Designing a minibinder against a nitrilase-related hydrolase

The target is a nitrilase-related carbon-nitrogen hydrolase from Pseudomonadota.

Target sequence: MMEKCIRAATVQFCHRADDKQYNLSVIENFIIQAHRENVQLLVFPEMCITGYWHVPNLTTETLNDLAERVEDSPSLSRIVTNAVNYHMAIGVGFIEKGSDDILYNSYAVCMPDVILTLHLRTAFVS

Starting binder: MKKEIIYDGDGFKVTMERIKMPPDEDGNEQYLYILEVEPTSDSPDDLNQFYFAVDELFEVQKENQ

Here is the predicted structure of the unmutated complex.
């Protein structure tokens, strides 16, 4: 059968610590540009929605404020909408609050058919 | 922007291209790294090519964080 090239991409951007709305707006700009480049899979860095480097120094209280449950995550809902709109698989890292109430450094891949695959990485140690 | 071959072997070829984005609000540089995985005429399993590209993308992310 005919074989097609797979066009995948990643990004380099400076996320703003704890500023989900800013980080999501930057992520959305990259999604738009990747679409123009016919990218099929766009993979963002670990914890791109909250920032990464400051997280080990956060209190448990602040981590809980930043964490989102997969089933009602406003951040993931926004990424899924973009995945559908741009017909692109999109991977993002975020702080997850699991059903066990443990906080995780998690990575989600949002598919253009609204299927979301969760890749758990590491539970936070408080 | 120049495309560079970063892998050429065992059933596929991978090229990488760096696209410079406008700087962010704070003046930081932003880049989009595109990997194109092209199967050859004797290509092995397409899933292996896909996983190779994904692994390379994650390595690029870690180096740039």
């Amino acid at each position: 059968m005919m074989e097609k090239c797979i066009r995948a991409a990643t990004v380099q951007f400076c996320h703003r610590a704890d500023d989900k709305q800013y980080n999501l707006s930057v992520i959305e700009n990259f999604i738009i540009q990747a679409h123009r480049e016919n990218v099929q899979l766009l993979v963002f860095p670990e914890m791109c929605i909250t920032g990464y480097w400051h997280v080990p120094n956060l209190t448990t209280e602040t981590l809980n404020d930043l964490a989102e449950r997969v089933e009602d995550s406003p951040s993931l809902s926004r990424i899924v909408t973009n995945a559908v709109n741009y017909h692109m698989a999109i991977g993002v890292g975020f702080i997850e609050k699991g059903s066990d109430d443990i906080l995780y450094n998690s990575y989600a891949v949002c598919m253009p058919d609204v299927i979301l695959t969760l890749h758990l990485r590491t539970a936070f140690v408080s | 922007m120049k495309k560079e071959i970063i892998y050429d072997g065992d059933g596929f070829k991978v090229t990488m291209e760096r696209i410079k984005m406008p700087p962010d609000e704070d003046g930081n540089e932003q880049y989009l790294y595109i990997l194109e995985v092209e199967p050859t005429s004797d290509s092995p399993d397409d899933l292996n090519q896909f996983y190779f590209a994904v692994d390379e993308l994650f390595e690029v992310q870690k180096e740039n964080q």

Every structure and every effect on binding described here comes from computation, not experiment.

Are I34V, D42P and D46Y predicted to make this binder stickier to the target? Yes, stickier. In the binder's third strand, Val34 keeps the old isoleucine's contact with target Val39 but leaves Glu37. Tyr46, in the binder's helix, now grazes target Lys4 and Ile6, while loop position 42 makes no lasting contact either way. No single mutation can take the credit, and all three enter the template, the design we build on.

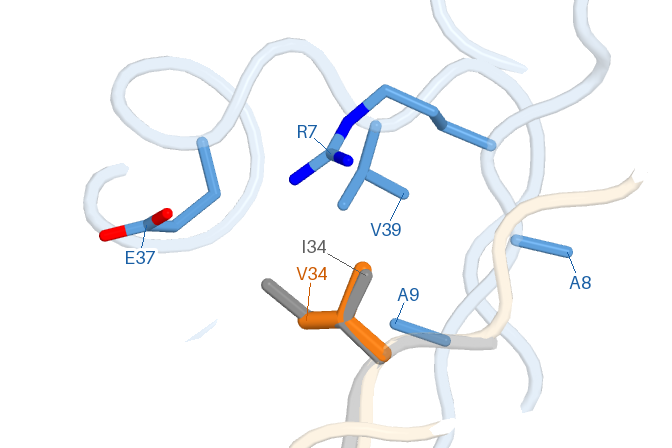
I34V near target Arg7, Glu37 and Val39, with the old side chain gray, the new one orange and the target blue. Here and below, any dashes link polar atoms that lie close in one sampled model; the text follows the consensus of the predictions, so the two can differ.

Is the L32A, P39E, L57F variant predicted to improve on the template? No, it is a large step backward. Binder Leu32 sat against target Ala9, Phe30, Gln33 and Ala34, Pro39 against Lys4, and Leu57 against Ala8, Ala9, Thr10 and Val43. The variant cannot be placed reliably, so we can only suspect that resizing both leucines spoils the fit.

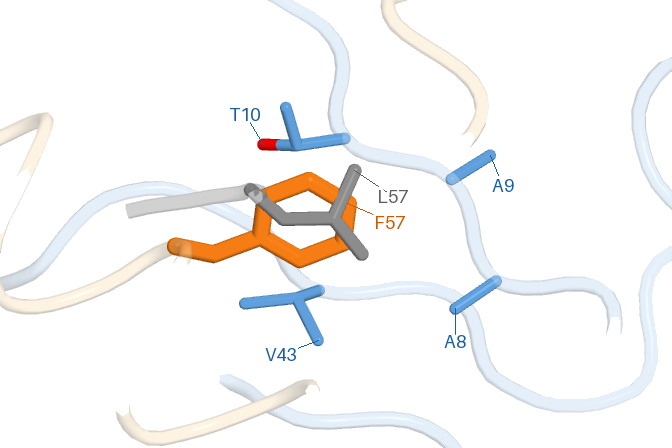
L57F beside target Ala8, Ala9, Thr10 and Val43.

Which better describes the modelled N28R, L32P variant, a stronger binder or a weaker one? A much weaker one. Binder Pro32 trades the leucine's contacts for target Val11 alone, and Arg28 only brushes target Cys14. Binder Glu25 also loses its salt bridge to target Arg16. Proline lacks an amide hydrogen and restricts the backbone, so it probably distorts this strand.

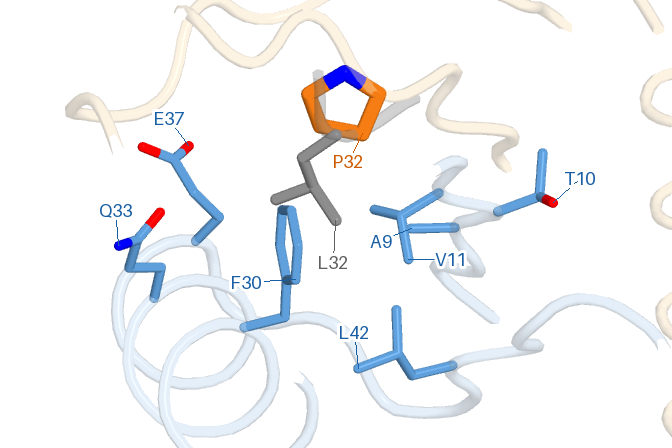
L32P among target Ala9, Val11, Phe30 and Gln33.

Might Y31N with E36P weaken predicted binding? Yes, it is weaker. Binder Asn31 keeps the backbone hydrogen bond to target Gln12, but replaces the ring's packing with another hydrogen bond. Pro36 gives up the glutamate's salt bridge to target Arg7 and puts proline into the strand that pairs with the target. Either change could be responsible.

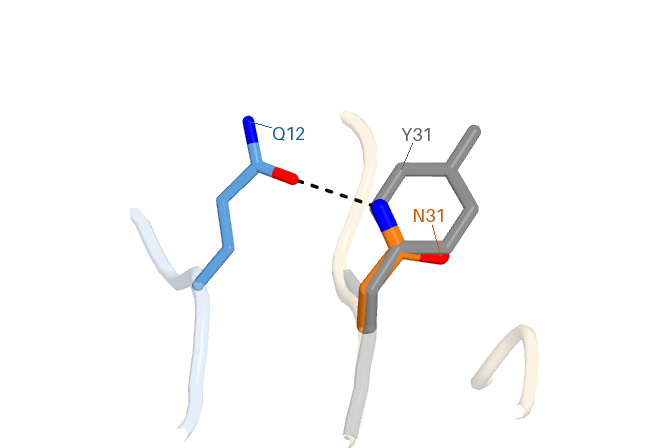
Y31N next to target Gln12.

Do I19N and D24V improve predicted binding, or are they a liability? Neither; they are about neutral. Binder Asn19 loosens the isoleucine's contact with target Glu37, and Val24 skims target Tyr22, as the aspartate did. These contacts seem peripheral, and the template stays as it is.

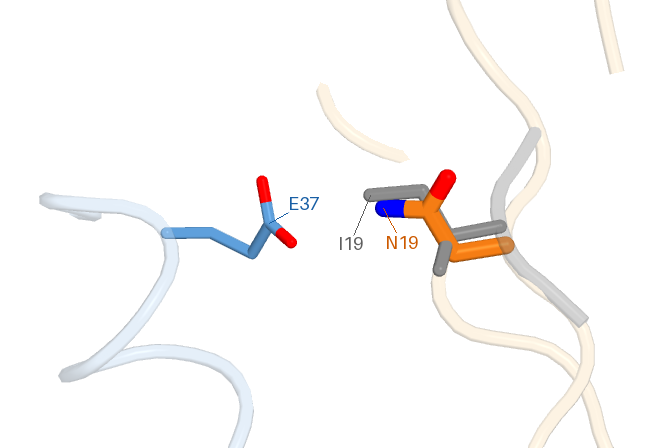
I19N next to target Glu37.

Do L35M, E36T and F58Y impair modelled binding? Yes, it is impaired. Binder Met35 retains the backbone hydrogen bond to target Ala8. Thr36 reduces the salt bridge with target Arg7 to an uncharged hydrogen bond, and Tyr58 loses the phenylalanine's contact with target Tyr107. Both losses are plausible causes.

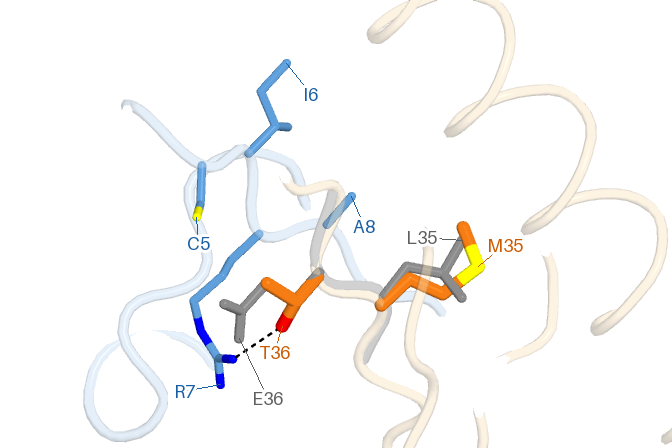
E36T and L35M along target Cys5, Ile6, Arg7 and Ala8.

Would L32N, E36Q and Q65N be expected to make the binder stickier? No, far less sticky, with no trustworthy placement on the target. Binder Asn32 brings a polar amide to the largely nonpolar patch around target Phe30, and Gln36 removes the charge that paired with target Arg7. These seem likelier causes than shortening Gln65, which only grazed target Trp53.

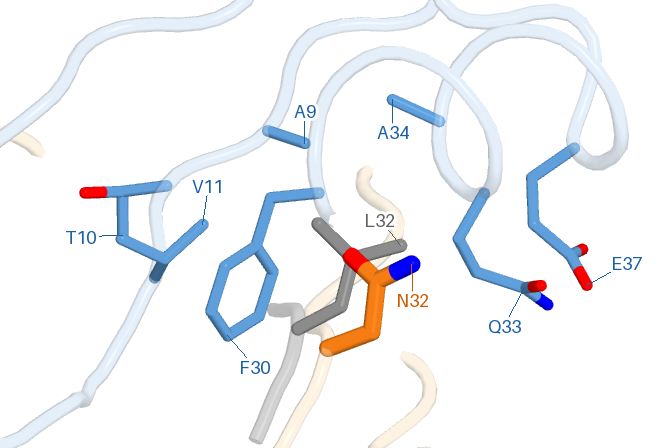
L32N near target Ala9, Phe30 and Ala34, with the variant laid onto the earlier design's pose.

Is the E36D, N64V variant a predicted improvement on the template? Yes, an improvement. Binder Asp36 keeps the salt bridge to target Arg7 with a shorter side chain, while Val64 touches target Gln12 more lightly than asparagine did. Binder Val34 now meets target Arg7, and Val54 meets target Leu41, suggesting a subtle reseating. We cannot separate the two mutations, and both join the template.

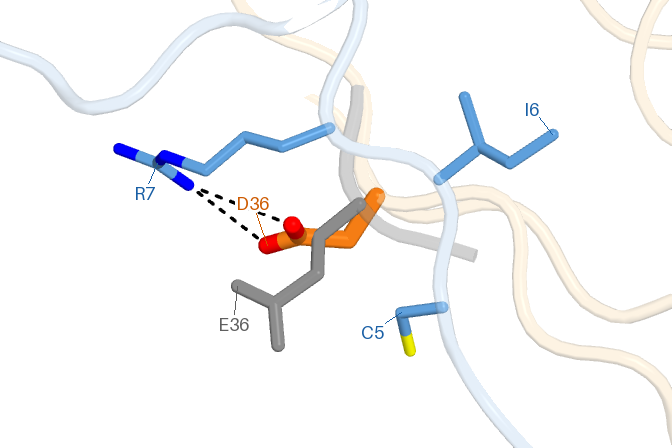
E36D beside target Cys5, Ile6 and Arg7.

Is the Q30K, Y46E variant computed to bind more strongly or more weakly? Neither; it binds about equivalently. Binder Lys30 lies against target Phe13 and Phe30 as glutamine did, probably through its hydrocarbon stem. Glu46 loses the tyrosine's contact with target Ile6 at no evident net cost. We keep the template.

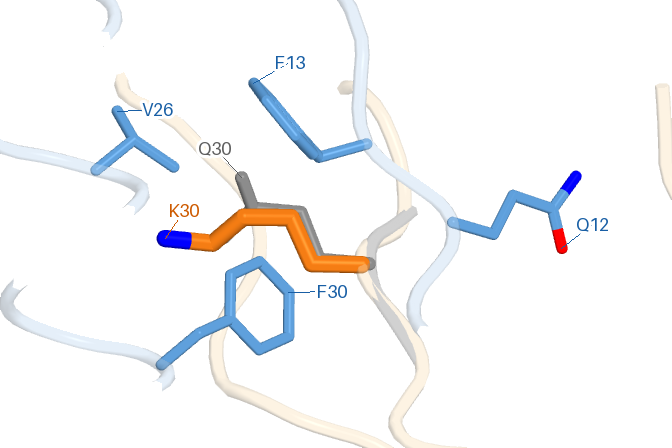
Q30K beside target Phe13 and Phe30.

Might Y33T with S43W give a weaker binder in the prediction? Yes, a weaker binder. Binder Thr33 keeps its backbone pairing and packing with target Thr10 but loses the hydrogen bond to target Gln12, and binder Tyr31 lets go of Gln12 too. Trp43 finds no lasting partner. The tyrosine's reach may help secure this end of the strand.

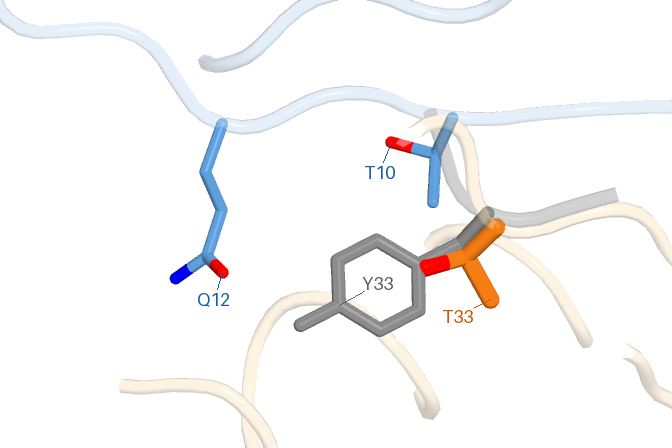
Y33T near target Thr10 and Gln12.

Are L57F and V64F a predicted gain or a liability? A severe liability. Binder Phe57 keeps most of the leucine's neighbors but loses target Leu41, and binder Phe50 leaves target Ala89 and Met111. Phe64 adds packing and a backbone hydrogen bond with target Gln12, which do not rescue the variant. Perhaps the ring at 57 is too bulky for the helix to settle.

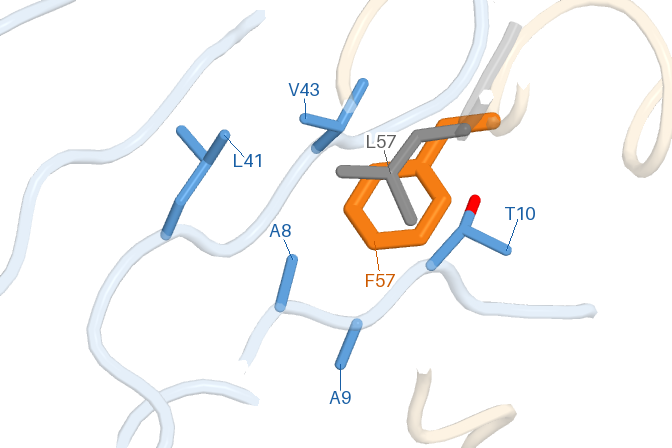
L57F against target Ala8, Thr10, Leu41 and Val43.

Do M21Y, L57W and Q61V impair predicted binding? Yes, badly. Binder Tyr21 keeps the methionine's contacts with target Phe30 and Gln33, but Trp57 loses target Leu41. Val61 cannot make the glutamine's hydrogen bonds to target Thr10 and the Val11 backbone. Extra bulk and lost polar anchoring may both hurt the helix.

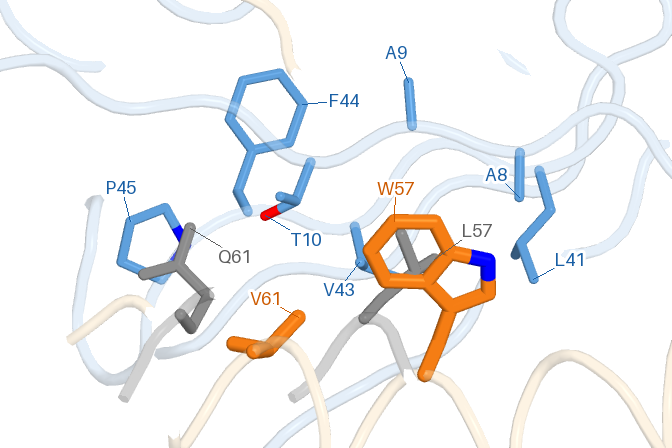
L57W and Q61V near target Thr10, Leu41, Val43 and Pro45.

Do I19H, L57Y and Q65F make the modelled binder stickier? No, far less sticky. Binder His19 still meets target Glu37, but Tyr57 holds none of the leucine's contacts, and Phe65 loses the glutamine's light touch on target Pro45 and Trp53. Binder Gln49 and Phe50 shed contacts too, suggesting that another aromatic at 57 displaces the helix.

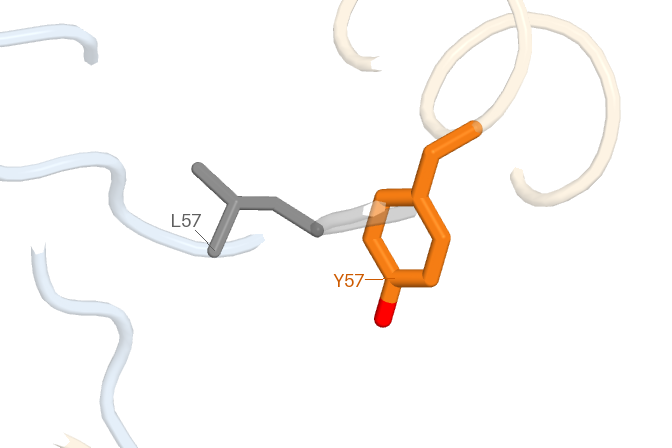
L57Y with the old binder laid onto the new pose, and no target residue close enough to draw.

Does the prediction put the F50M, A53L variant ahead of the template? No, far behind. Binder Met50 keeps target Leu41 and Met111 but loses Ala89. Leu53 presses against target Ile6 and Leu41, which alanine only grazed, and binder Gln49 loses its hydrogen bond to the target's Lys4 backbone. The leucine may wedge the helix outward, or the ring may be missed.

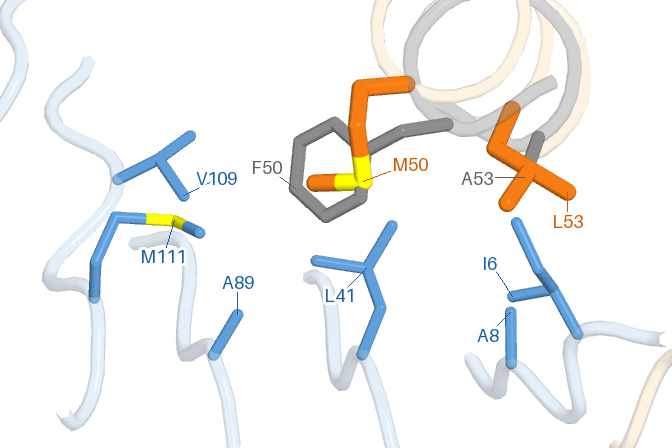
F50M and A53L among target Ile6, Leu41, Ala89 and Met111.

Should we expect the F58Y, Q61N variant to bind more strongly or more weakly? More weakly. Binder Tyr58 exchanges target Val43 for Leu120 and a hydrogen bond to target Glu46. Asn61 still hydrogen-bonds to target Thr10 and Val11 but no longer nestles against Thr10. The contacts do not clearly explain the decline; new hydrogen bonds are no guarantee of a gain.

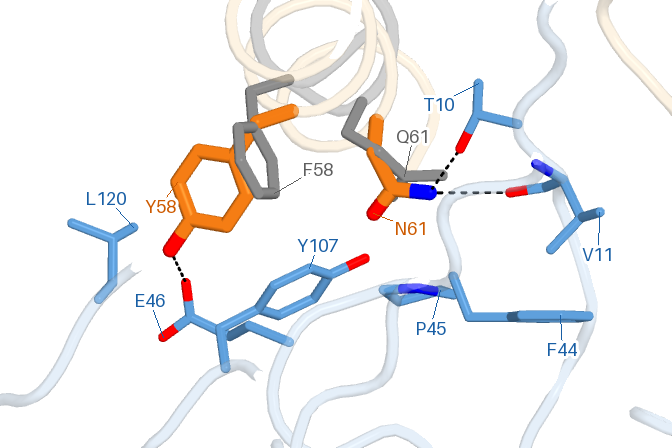
Q61N and F58Y near target Thr10, Val11, Glu46 and Tyr107.

Might F50T, together with F58Y and Q61N, weaken predicted binding? Yes, greatly. Where binder Phe50 lay against target Leu41, Ala89 and Met111, threonine only skims Ile6 and Leu41. Tyr58 again bonds to target Glu46, while Asn61 loses its bond to target Val11. The previous variant differs only at 50, so F50T accounts for the further decline, probably by leaving a hydrophobic patch uncovered.

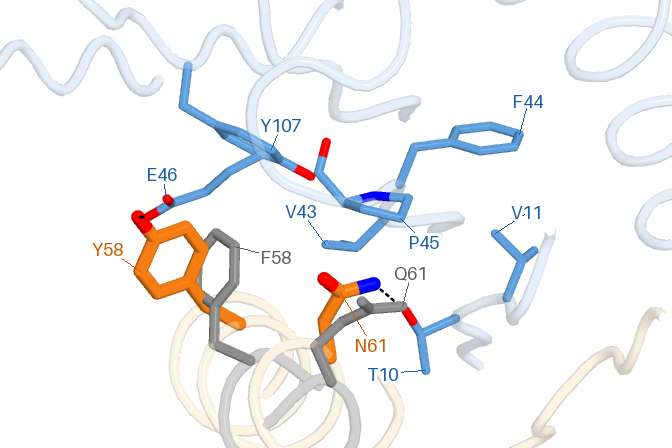
Q61N and F58Y near target Thr10, Pro45, Glu46 and Tyr107.

Do Y33N and V34D help computed binding, or are they a liability? A major liability. Binder Asn33 preserves the tyrosine's links to target Thr10 and Gln12. Asp34 gains a salt bridge to target Arg7 but abandons target Val39, and binder Leu32 loses target Phe30. A charge may be costly in this nonpolar spot, and both new residues favor strands less than the old ones.

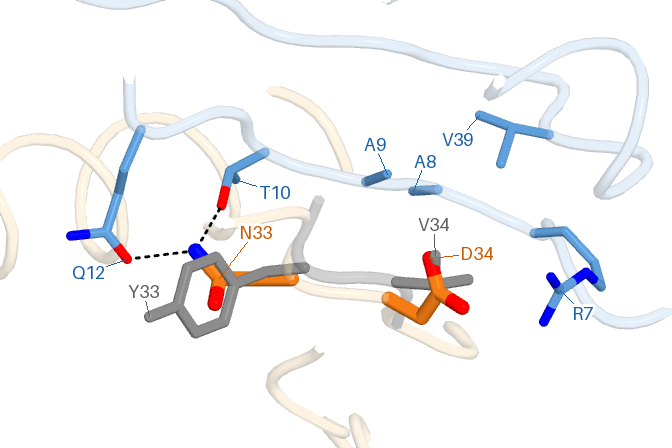
Y33N and V34D near target Arg7, Thr10, Gln12 and Val39.

Are Y33I and L57M predicted to impair binding? Yes, it is impaired. Binder Ile33 stays paired with target Thr10 but cannot hydrogen-bond to Gln12 as tyrosine did. Met57 keeps all the leucine's neighbors. The missing bond is the visible suspect, though methionine's flexibility could also cost something.

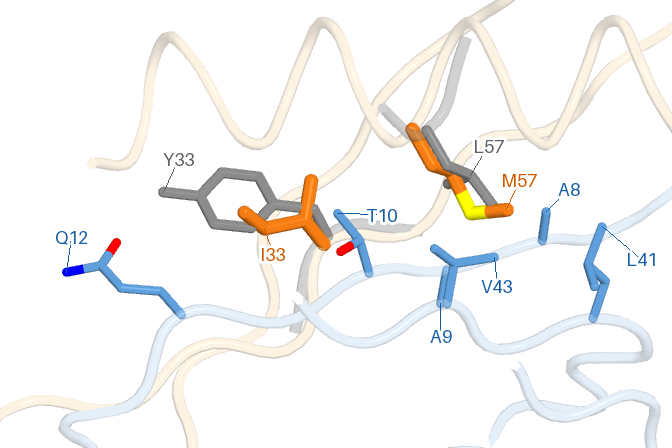
L57M and Y33I near target Thr10, Gln12, Leu41 and Val43.

Would Y46Q and F58L make the binder stickier in the prediction? No, less sticky. Binder Gln46 loses target Ile6, while Leu58 still meets target Val43 and Tyr107. Losing Tyr46 was tolerated alongside Q30K, so the smaller side chain at 58 is the likelier cause.

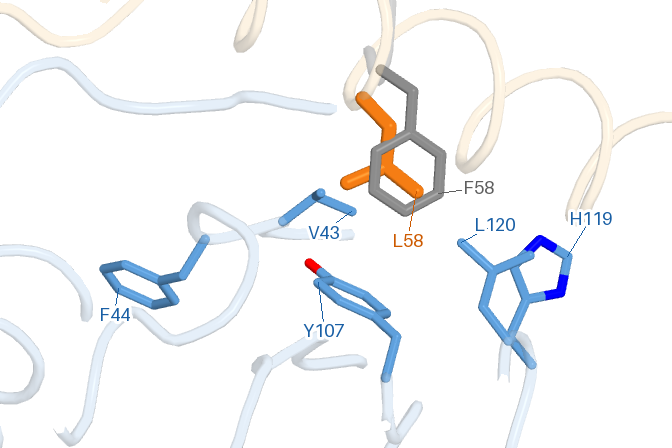
F58L beside target Val43 and Tyr107.

The best design overall carries I34V, D42P, D46Y, E36D and N64V. It is predicted to bind far better than the starting binder, with a confidently modelled interface.

Final binder: MKKEIIYDGDGFKVTMERIKMPPDEDGNEQYLYVLDVEPTSPSPDYLNQFYFAVDELFEVQKEVQ

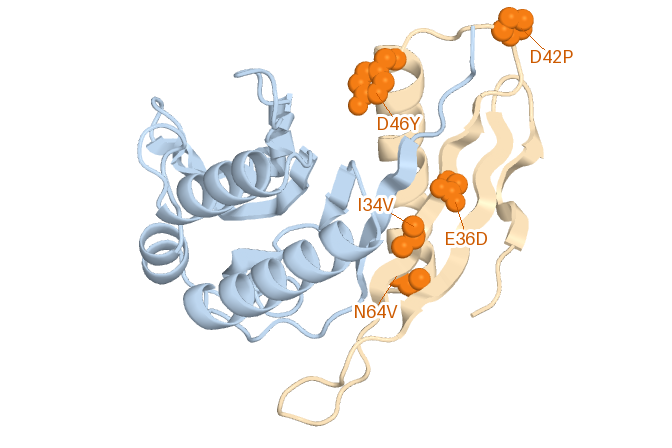
The final complex, with the target pale blue, the binder pale orange and side chains changed from the start as orange spheres.

So what does this target want? The predictions favor a binder strand, Tyr31 to Val37, whose backbone pairs with target Gln12, Thr10, Ala8 and Ile6. Along it they favor leucine at 32 against target Phe30, tyrosine at 33 reaching Gln12, a small hydrophobe at 34 against Val39, and an acid at 36 facing Arg7.

On the binder's helix, they favor phenylalanine at 50 over target Leu41, Ala89 and Met111, a small residue at 53, leucine at 57, phenylalanine at 58 against Val43 and Tyr107, and glutamine at 61 bonding to Thr10. Binder positions 19, 24, 30 and 46 appear more forgiving. Although most mutations were tried in combination, the predictions argue against proline within the pairing stretch, polar residues at 32, 34 or 50, and aromatic rings at 57.